Scientist: The target is a GTP-binding protein from Flavobacterium, or possibly one domain of it: MIKKDKPDNVVFSSEHGYNASLLPYATSVGAPVIKADDLAGWKGMGLNKVKKEFESKFNELKMQYQDLIEEFQWNELVYNARFSFEPIVGEIYHLYKDADGFDFLSLIGPKEWNKEHIATFRLNSDKKWILIN

The starting nanobody, numbered sequentially along its chain, is: EVQLAESGGGLVEPGGSLRLSCAASGRTFDIYLMGWGRQAPGKQRELVATITRAGNIEYVDSVKGRFTISRDNAKNTVYLQMNSLKPEDTAVYYCNALDWDDVLSGDRSWGQGTQVTVSS

Backbone model:
Amino acid sequence: MIKKDKPDNVVFSSEHGYNASLLPYATSVGAPVIKADDLAGWKGMGLNKVKKEFESKFNELKMQYQDLIEEFQWNELVYNARFSFEPIVGEIYHLYKDADGFDFLSLIGPKEWNKEHIATFRLNSDKKWILIN
Amino acid sequence: EVQLAESGGGLVEPGGSLRLSCAASGRTFDIYLMGWGRQAPGKQRELVATITRAGNIEYVDSVKGRFTISRDNAKNTVYLQMNSLKPEDTAVYYCNALDWDDVLSGDRSWGQGTQVTVSS
């Protein structure tokens, strides 16, 4: 599948500019004939640029929303896990799945024992668990 | 660049107590975790207890309620108080330290070890 880029072509600024496909008139008569089709093309290009900008901003917001939802889901998972201690702000903790299916939090890293690692977090001052691995 | 020196091992009767000490020297500012591991004859070395700079603690199940880890940050020293010792606690006990930069890799620095023998 081929992806197309849309090059912009400047037709009117050079009055006799010579991209042969894009400079259809060198008439000084101010001919209304060329303006009907050229105006529609101008409007189409303008609308397309506006549409692309709106699509880009929408996709940005969509990604931010997905990140927010994912962050909340991680925090919910950690807060539903078993703790054998009270976590301390700034420290790093590893979340694991137990053999009986419950999740638990540990100071011991995933390369230091044979437990099923889910993710690693740092606790921040707002009690939010920040994913780091 | 961190050097660890253990002391306090020895021979003790079942039910007895020992206190291990480990002093860290060298580049100690970035140490996040300190702890103890042990290696019994014919077995792999296992972590026993770990403590963060801020004092958070985790033990393995086999020593919970019998062993107590503590840390003196001013002296860069970690201690292991071992009570109610059993013959199965016989091992070489190794001090360890984990730098902040190595939390994900798990590459601890290890000491030379001190022998603990529990026998009647």

Colleague: All the structures and effects on binding here are computed rather than measured.

Scientist: The first trial is N56V, in the binder's CDR2. Asn56 lies against the target's Phe85 and Ile88 and hydrogen-bonds to Tyr93 and the Glu86 backbone. What happens?

Colleague: The variant is predicted to bind more tightly and becomes the parent sequence. Val56 gives up those hydrogen bonds but keeps Phe85 and Ile88 and reaches Leu107, while the binder's Ala54 gains a backbone hydrogen bond to Glu91. A compact nonpolar side chain probably suits this hydrophobic patch.

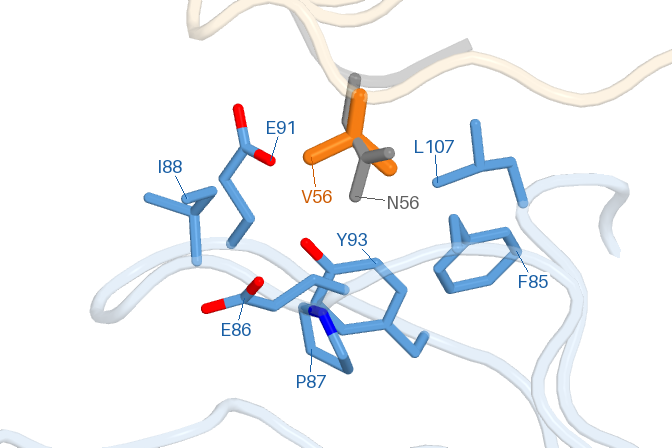
N56V beside target Phe85, Ile88 and Leu107, with the old side chain gray, the new one orange and target residues blue. These views use one predicted model apiece and draw its polar contacts as dashes; only those that persist from model to model count as bonds in the text.

Scientist: Next is T52A, also in CDR2. Thr52 hydrogen-bonds to the target's Glu91 and rests against both it and Leu107.

Colleague: That replacement is predicted to be deleterious, so Thr52 stays. Alanine only grazes the two residues. It has no hydroxyl to offer the carboxylate and less bulk to fill the space, and either loss could matter.

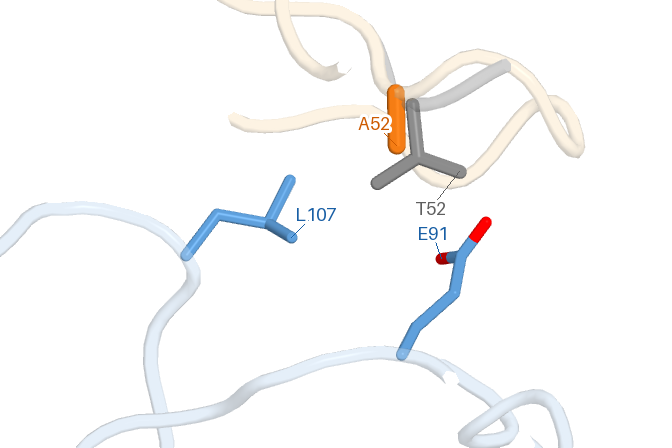
T52A with target Glu91 and Leu107.

Scientist: What about L104M in CDR3, where Leu104 touches the target's Thr120?

Colleague: It is predicted to stabilize the complex and is carried forward. Met104 keeps Thr120 and also meets the target's Pro110 and Asn133. Its longer, unbranched side chain seems able to settle across more of this surface.

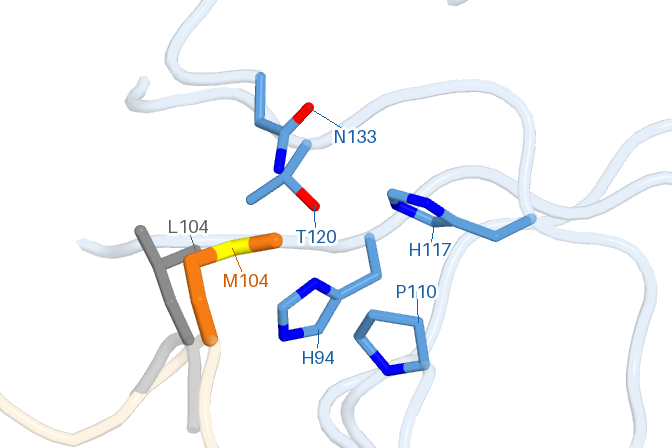
L104M with target Pro110, Thr120 and Asn133.

Scientist: In CDR1, Tyr32 leans on the target's Glu91 and hydrogen-bonds to the Ile92 backbone. How does Y32F fare?

Colleague: It is predicted to bind more weakly than the parent sequence. The ring contacts Glu91 and Ile92, but the hydrogen bond is gone, and the binder's Glu58 loses its packing with Leu107. Since phenylalanine lacks only the hydroxyl, that group likely helps anchor the loop to the target's strand.

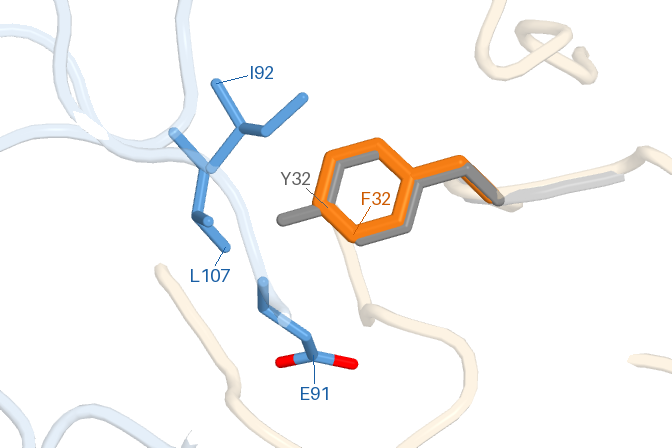
Y32F with target Glu91, Ile92 and Leu107.

Scientist: Back in CDR2, take E58H. Glu58 contacts the target's Phe85, Ser106 and Leu107, with hydrogen bonds to Ser106 and the Leu107 backbone.

Colleague: This is predicted to be strongly deleterious. No reliable binding arrangement emerges, so there are no new contacts to read. A carboxylate on a flexible arm can accept hydrogen bonds from neighbouring donors, which a shorter, rigid imidazole may be unable to reproduce.

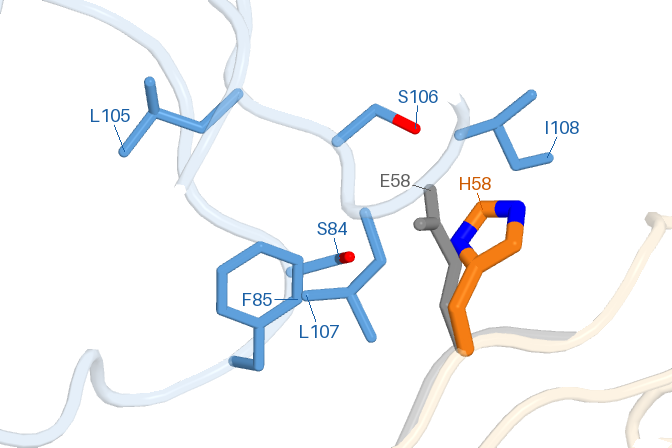
E58H overlaid on the parent pose, with target Phe85, Ser106 and Leu107.

Scientist: Val56 sits against the target's Phe85, Ile88 and Leu107. What does V56F do?

Colleague: The variant is predicted to bind much more weakly, and its position on the target is uncertain. Phenylalanine is hydrophobic too, so the likely problem is size, with too little room for a ring where valine fits.

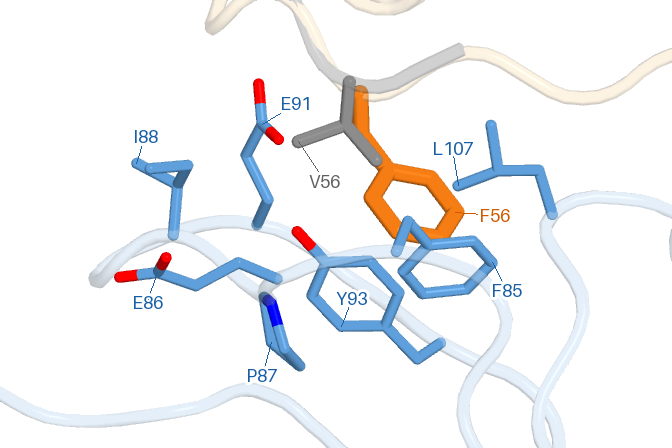
V56F overlaid on the parent pose, with target Phe85, Ile88 and Leu107.

Scientist: The next trial pairs V103F and M104T in CDR3. Val103 touches the target's Ile92, and Met104 spans Pro110, Thr120 and Asn133.

Colleague: Together they are predicted to destabilize the complex greatly, leaving no dependable model of the interface. Phenylalanine might crowd Ile92, and threonine might fall short of the surface methionine covers, but the pair doesn't separate those effects.

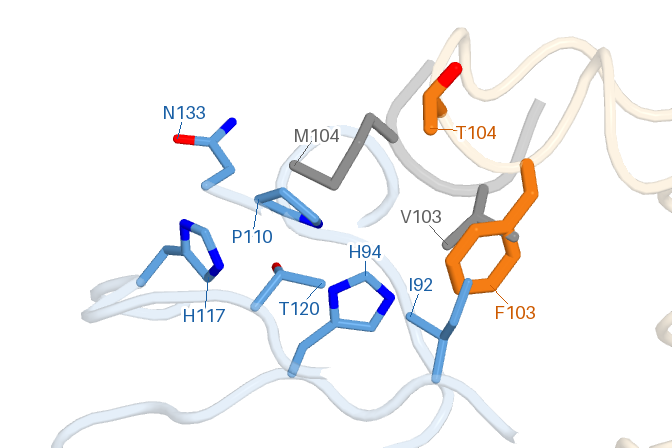
V103F and M104T overlaid on the parent pose, with target Ile92, Pro110, Thr120 and Asn133.

Scientist: Now T50P with R53E, both in CDR2. Thr50 contacts the target's Leu107, while Arg53 only brushes Glu91.

Colleague: The pair is predicted to be beneficial, and both join the parent sequence. Pro50 keeps the Leu107 contact, the backbone of Glu53 hydrogen-bonds to Glu91, and the binder's Tyr32 gains contact with Ile92. Proline offers a nonpolar face and may stiffen the start of the loop. The new bond uses the backbone, so it doesn't show a preference for an acidic side chain, and neither replacement can take the credit alone.

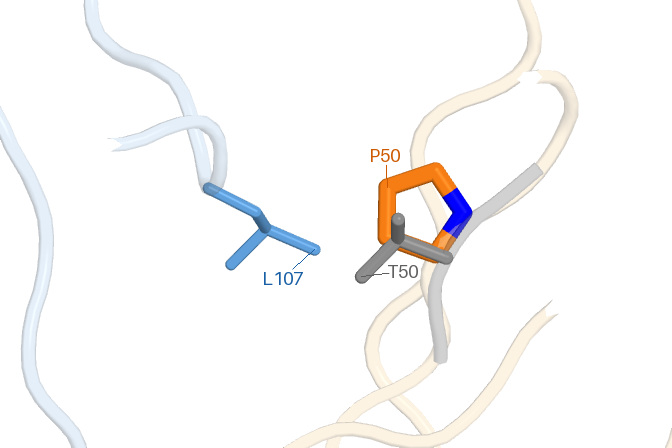
T50P with target Leu107.

Scientist: The binder's Gly106, in CDR3, makes only slight contact with the target's Glu112. What about G106L?

Colleague: That variant is predicted to bind more weakly. Leu106 lies along the target loop from Gly109 to Glu112, and the binder's Leu47, Met104 and Ser105 also gain contacts. However, Tyr32 loses its packing with Ile92, Ala54 its packing with Glu91, and Glu53 its backbone hydrogen bond. The binder may shift toward that loop at the expense of more valuable interactions.

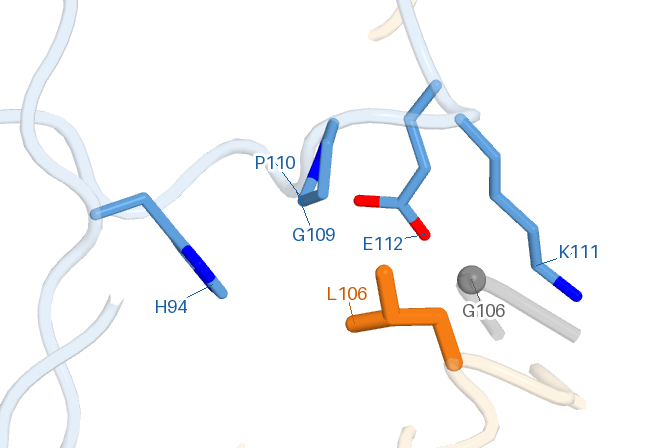
G106L with target Gly109, Pro110, Lys111 and Glu112.

Scientist: Consider Y32N with T52S. Tyr32 covers the target's Glu91 and Ile92 and bonds to the Ile92 backbone, while Thr52 bonds to Glu91 and touches it and Leu107.

Colleague: A large loss of stability is predicted for the complex. Asn32 makes no lasting contact, and Ser52 keeps the hydrogen bond without the packing. The binder's Glu58 also loses packing with Phe85 and Leu107, although Leu47 and Val56 gain contacts. The smaller side chains probably leave the interface underfilled, though their shares of the loss are unclear.

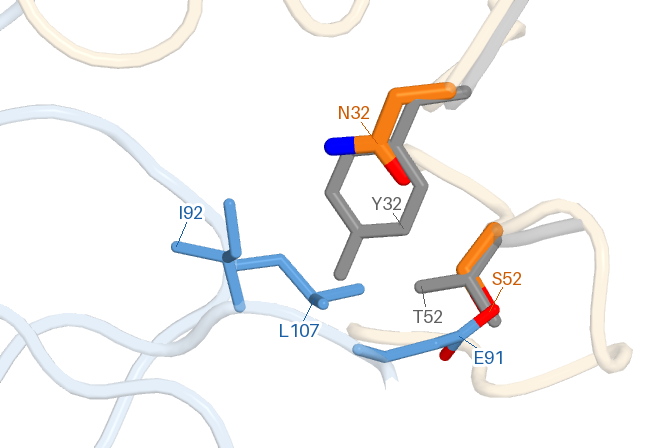
Y32N and T52S with target Glu91, Ile92 and Leu107.

Scientist: Ala54 in CDR2 touches the target's Ile88 and Glu91, and its backbone hydrogen-bonds to Glu91. How does A54P compare?

Colleague: It is predicted to be highly deleterious. Pro54 still touches both residues, but the backbone bonds to Glu91 from positions 53 and 54 disappear, and new contacts by the binder's Leu33 and Leu47 don't compensate. Proline has no amide hydrogen to donate, and its ring may also distort the turn that holds the carboxylate.

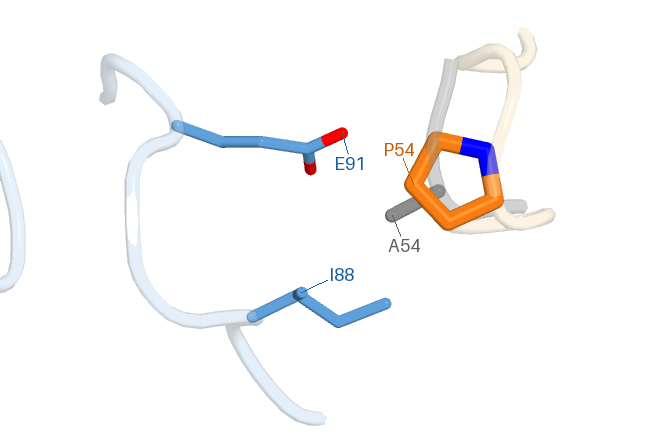
A54P with target Ile88 and Glu91.

Scientist: Then comes P50F with E58D. Pro50 rests on the target's Leu107, and Glu58 touches Phe85 while bonding to Ser106 and the Leu107 backbone.

Colleague: This variant is predicted to bind far more weakly, with no trustworthy placement on the target. Aspartate keeps the charge but has less reach, and phenylalanine may be too bulky beside Leu107. Either could be responsible.

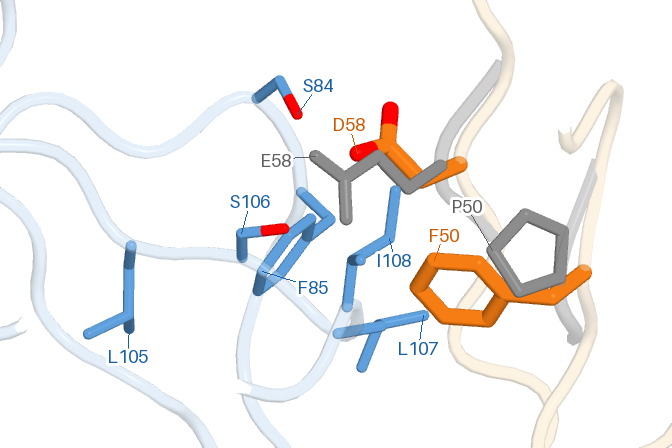
P50F and E58D overlaid on the parent pose, with target Phe85, Ser106 and Leu107.

Scientist: What about Y32R? Tyr32 has its ring against the target's Glu91 and Ile92 and its hydrogen bond to the Ile92 backbone.

Colleague: The replacement is predicted to destabilize the complex severely. Arg32 forms a salt bridge with Glu91, but the Ile92 interactions vanish, as do the backbone bonds from the binder's Glu53 and Ala54 to Glu91. Arginine may draw the carboxylate away from CDR2 while failing to do the tyrosine's job.

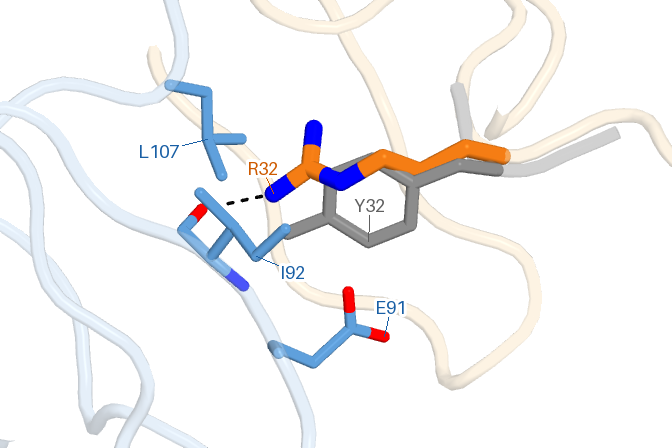
Y32R with target Glu91, Ile92 and Leu107.

Scientist: And Y32S, replacing that same tyrosine at the target's Glu91 and Ile92?

Colleague: Much weaker binding is predicted. Ser32 has no consistent contact with the target, and the only gain is between the binder's Val56 and Leu107. A hydroxyl apparently helps here when a ring carries it out to the strand and supplies packing along the way.

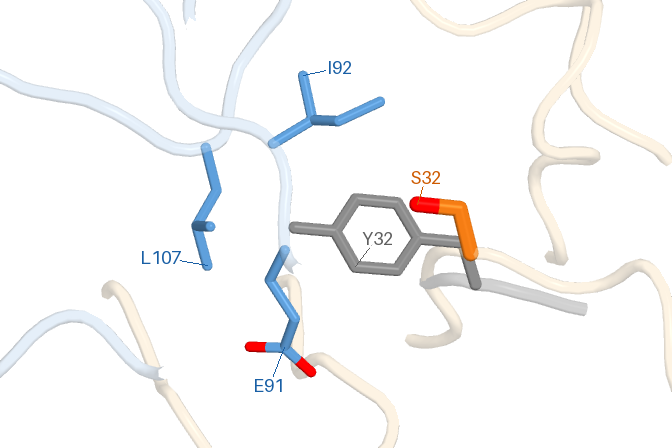
Y32S with target Glu91, Ile92 and Leu107.

Scientist: In CDR3, Val103 lies against the target's Ile92. What follows from V103G?

Colleague: It is predicted to be strongly deleterious. Gly103 merely skims Ile92, His94 and Gly109. The binder's Leu47 and Val56 gain contacts, but Tyr32 loses its packing with Ile92 and Glu53 its bond to Glu91. Removing the side chain probably uncovers a hydrophobic spot and loosens the loop.

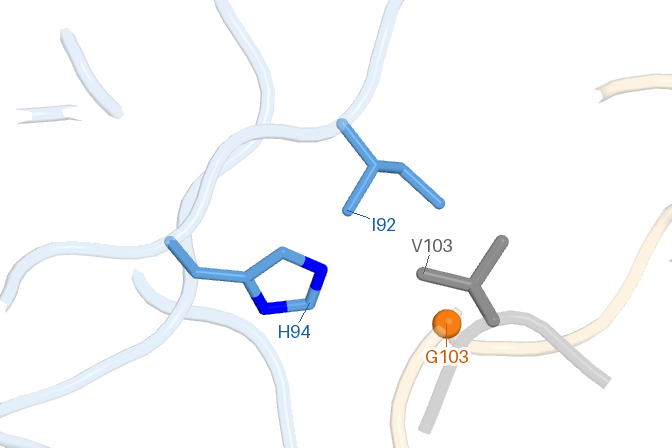
V103G with target Ile92 and His94.

Scientist: Take T52H, where Thr52 bonds to the target's Glu91 and fits against it and Leu107.

Colleague: The variant is predicted to bind much more weakly, and no convincing complex emerges. Histidine can donate a hydrogen bond, but its ring is probably too large for the gap. Taken with the alanine result, this suggests a site that wants both a small side chain and a donor.

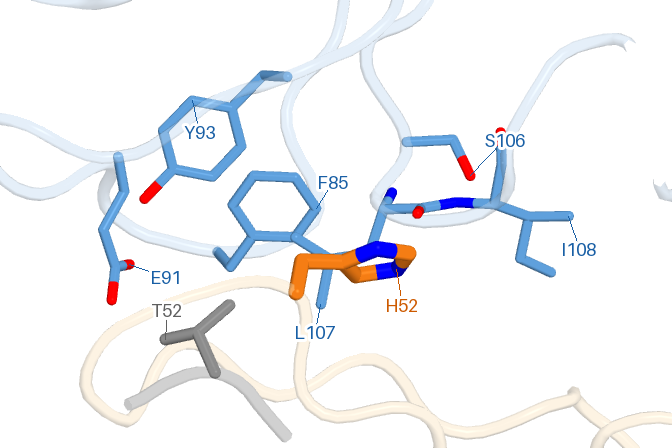
T52H overlaid on the parent pose, with target Glu91, Tyr93 and Leu107.

Scientist: How about V56W? In the current parent sequence, Val56 touches the target's Phe85 and Ile88.

Colleague: Tryptophan is predicted to destabilize the complex greatly, and the binder cannot be placed with any certainty. This agrees with phenylalanine at the same position and points to limited room on the hydrophobic patch.

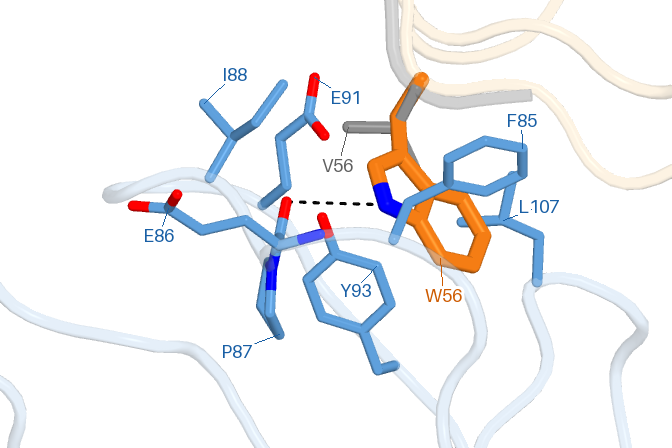
V56W with target Phe85, Ile88 and Leu107.

Scientist: Now Y32W in CDR1 with W100I in CDR3. Both original rings contact the target's Glu91 and Ile92, and Tyr32 also bonds to the Ile92 backbone.

Colleague: The combination is predicted to be very deleterious. Trp32 touches Ile92 and Leu107 and hydrogen-bonds to Glu91 instead of the Ile92 backbone. Ile100 hardly reaches Ile92, and the binder's Glu53 loses its bond to Glu91. Both the redirected bond and the lost aromatic cover may contribute, but position 100 is never changed alone.

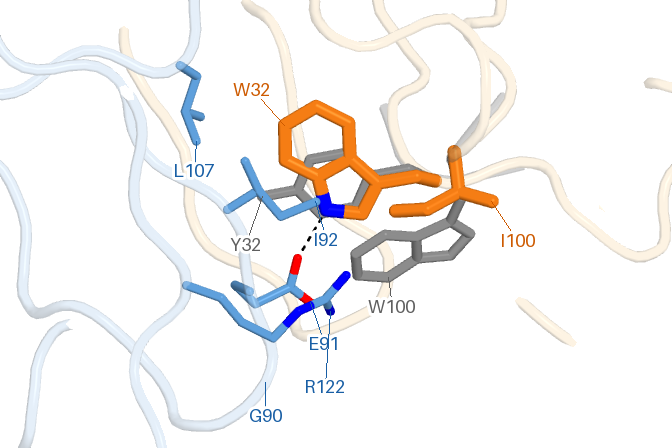
Y32W and W100I with target Glu91, Ile92 and Leu107.

Scientist: Which design comes out best overall?

Colleague: The one carrying T50P, R53E, N56V and L104M. It is predicted to bind far more tightly than the starting nanobody, although confidence in its modelled interface is only moderate. Its sequence is: EVQLAESGGGLVEPGGSLRLSCAASGRTFDIYLMGWGRQAPGKQRELVAPITEAGVIEYVDSVKGRFTISRDNAKNTVYLQMNSLKPEDTAVYYCNALDWDDVMSGDRSWGQGTQVTVSS

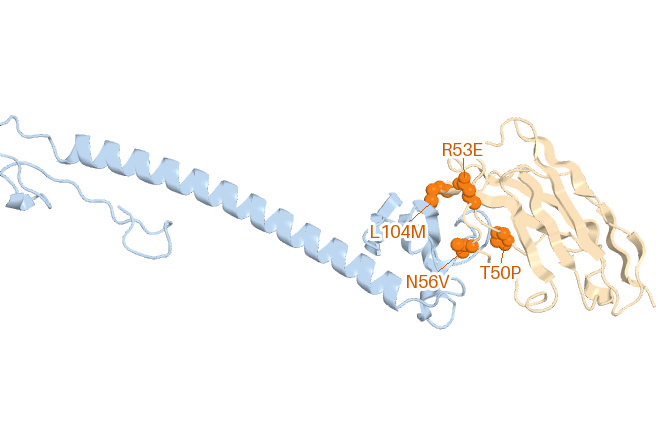
The whole final complex, with the target pale blue, the binder pale orange and side chains that differ from the start as orange spheres.

Scientist: So what does this target want from a binder?

Colleague: The predictions favor a close fit around the target's Glu91 and Ile92. On the binder, that means tyrosine at 32 for both ring and hydroxyl, threonine at 52 as a small donor, and backbone at 53 and 54 free to hydrogen-bond to Glu91. Val103 supplies nonpolar cover for Ile92, as does Trp100, though its separate contribution is untested.

Around the target's Phe85, Ile88 and Leu107, they favor a compact hydrophobic residue at binder position 56, and glutamate at 58 to reach Ser106 and the Leu107 backbone. Proline at 50 is favored in combination with Glu53, and flexible methionine at 104 suits the surface formed by the target's Pro110, Thr120 and Asn133. The binder's Leu47 against Ile108 and the salt bridge from its Arg108 to Glu112 complete the modelled interface, but neither is varied.

The predictions argue against rings at binder positions 52, 56 and 58, proline at 54, and shrinking Tyr32 or Val103. They also disfavor adding a salt bridge or extra packing, as with Arg32 or Leu106, when it costs the hydrogen bonds around the target's Glu91.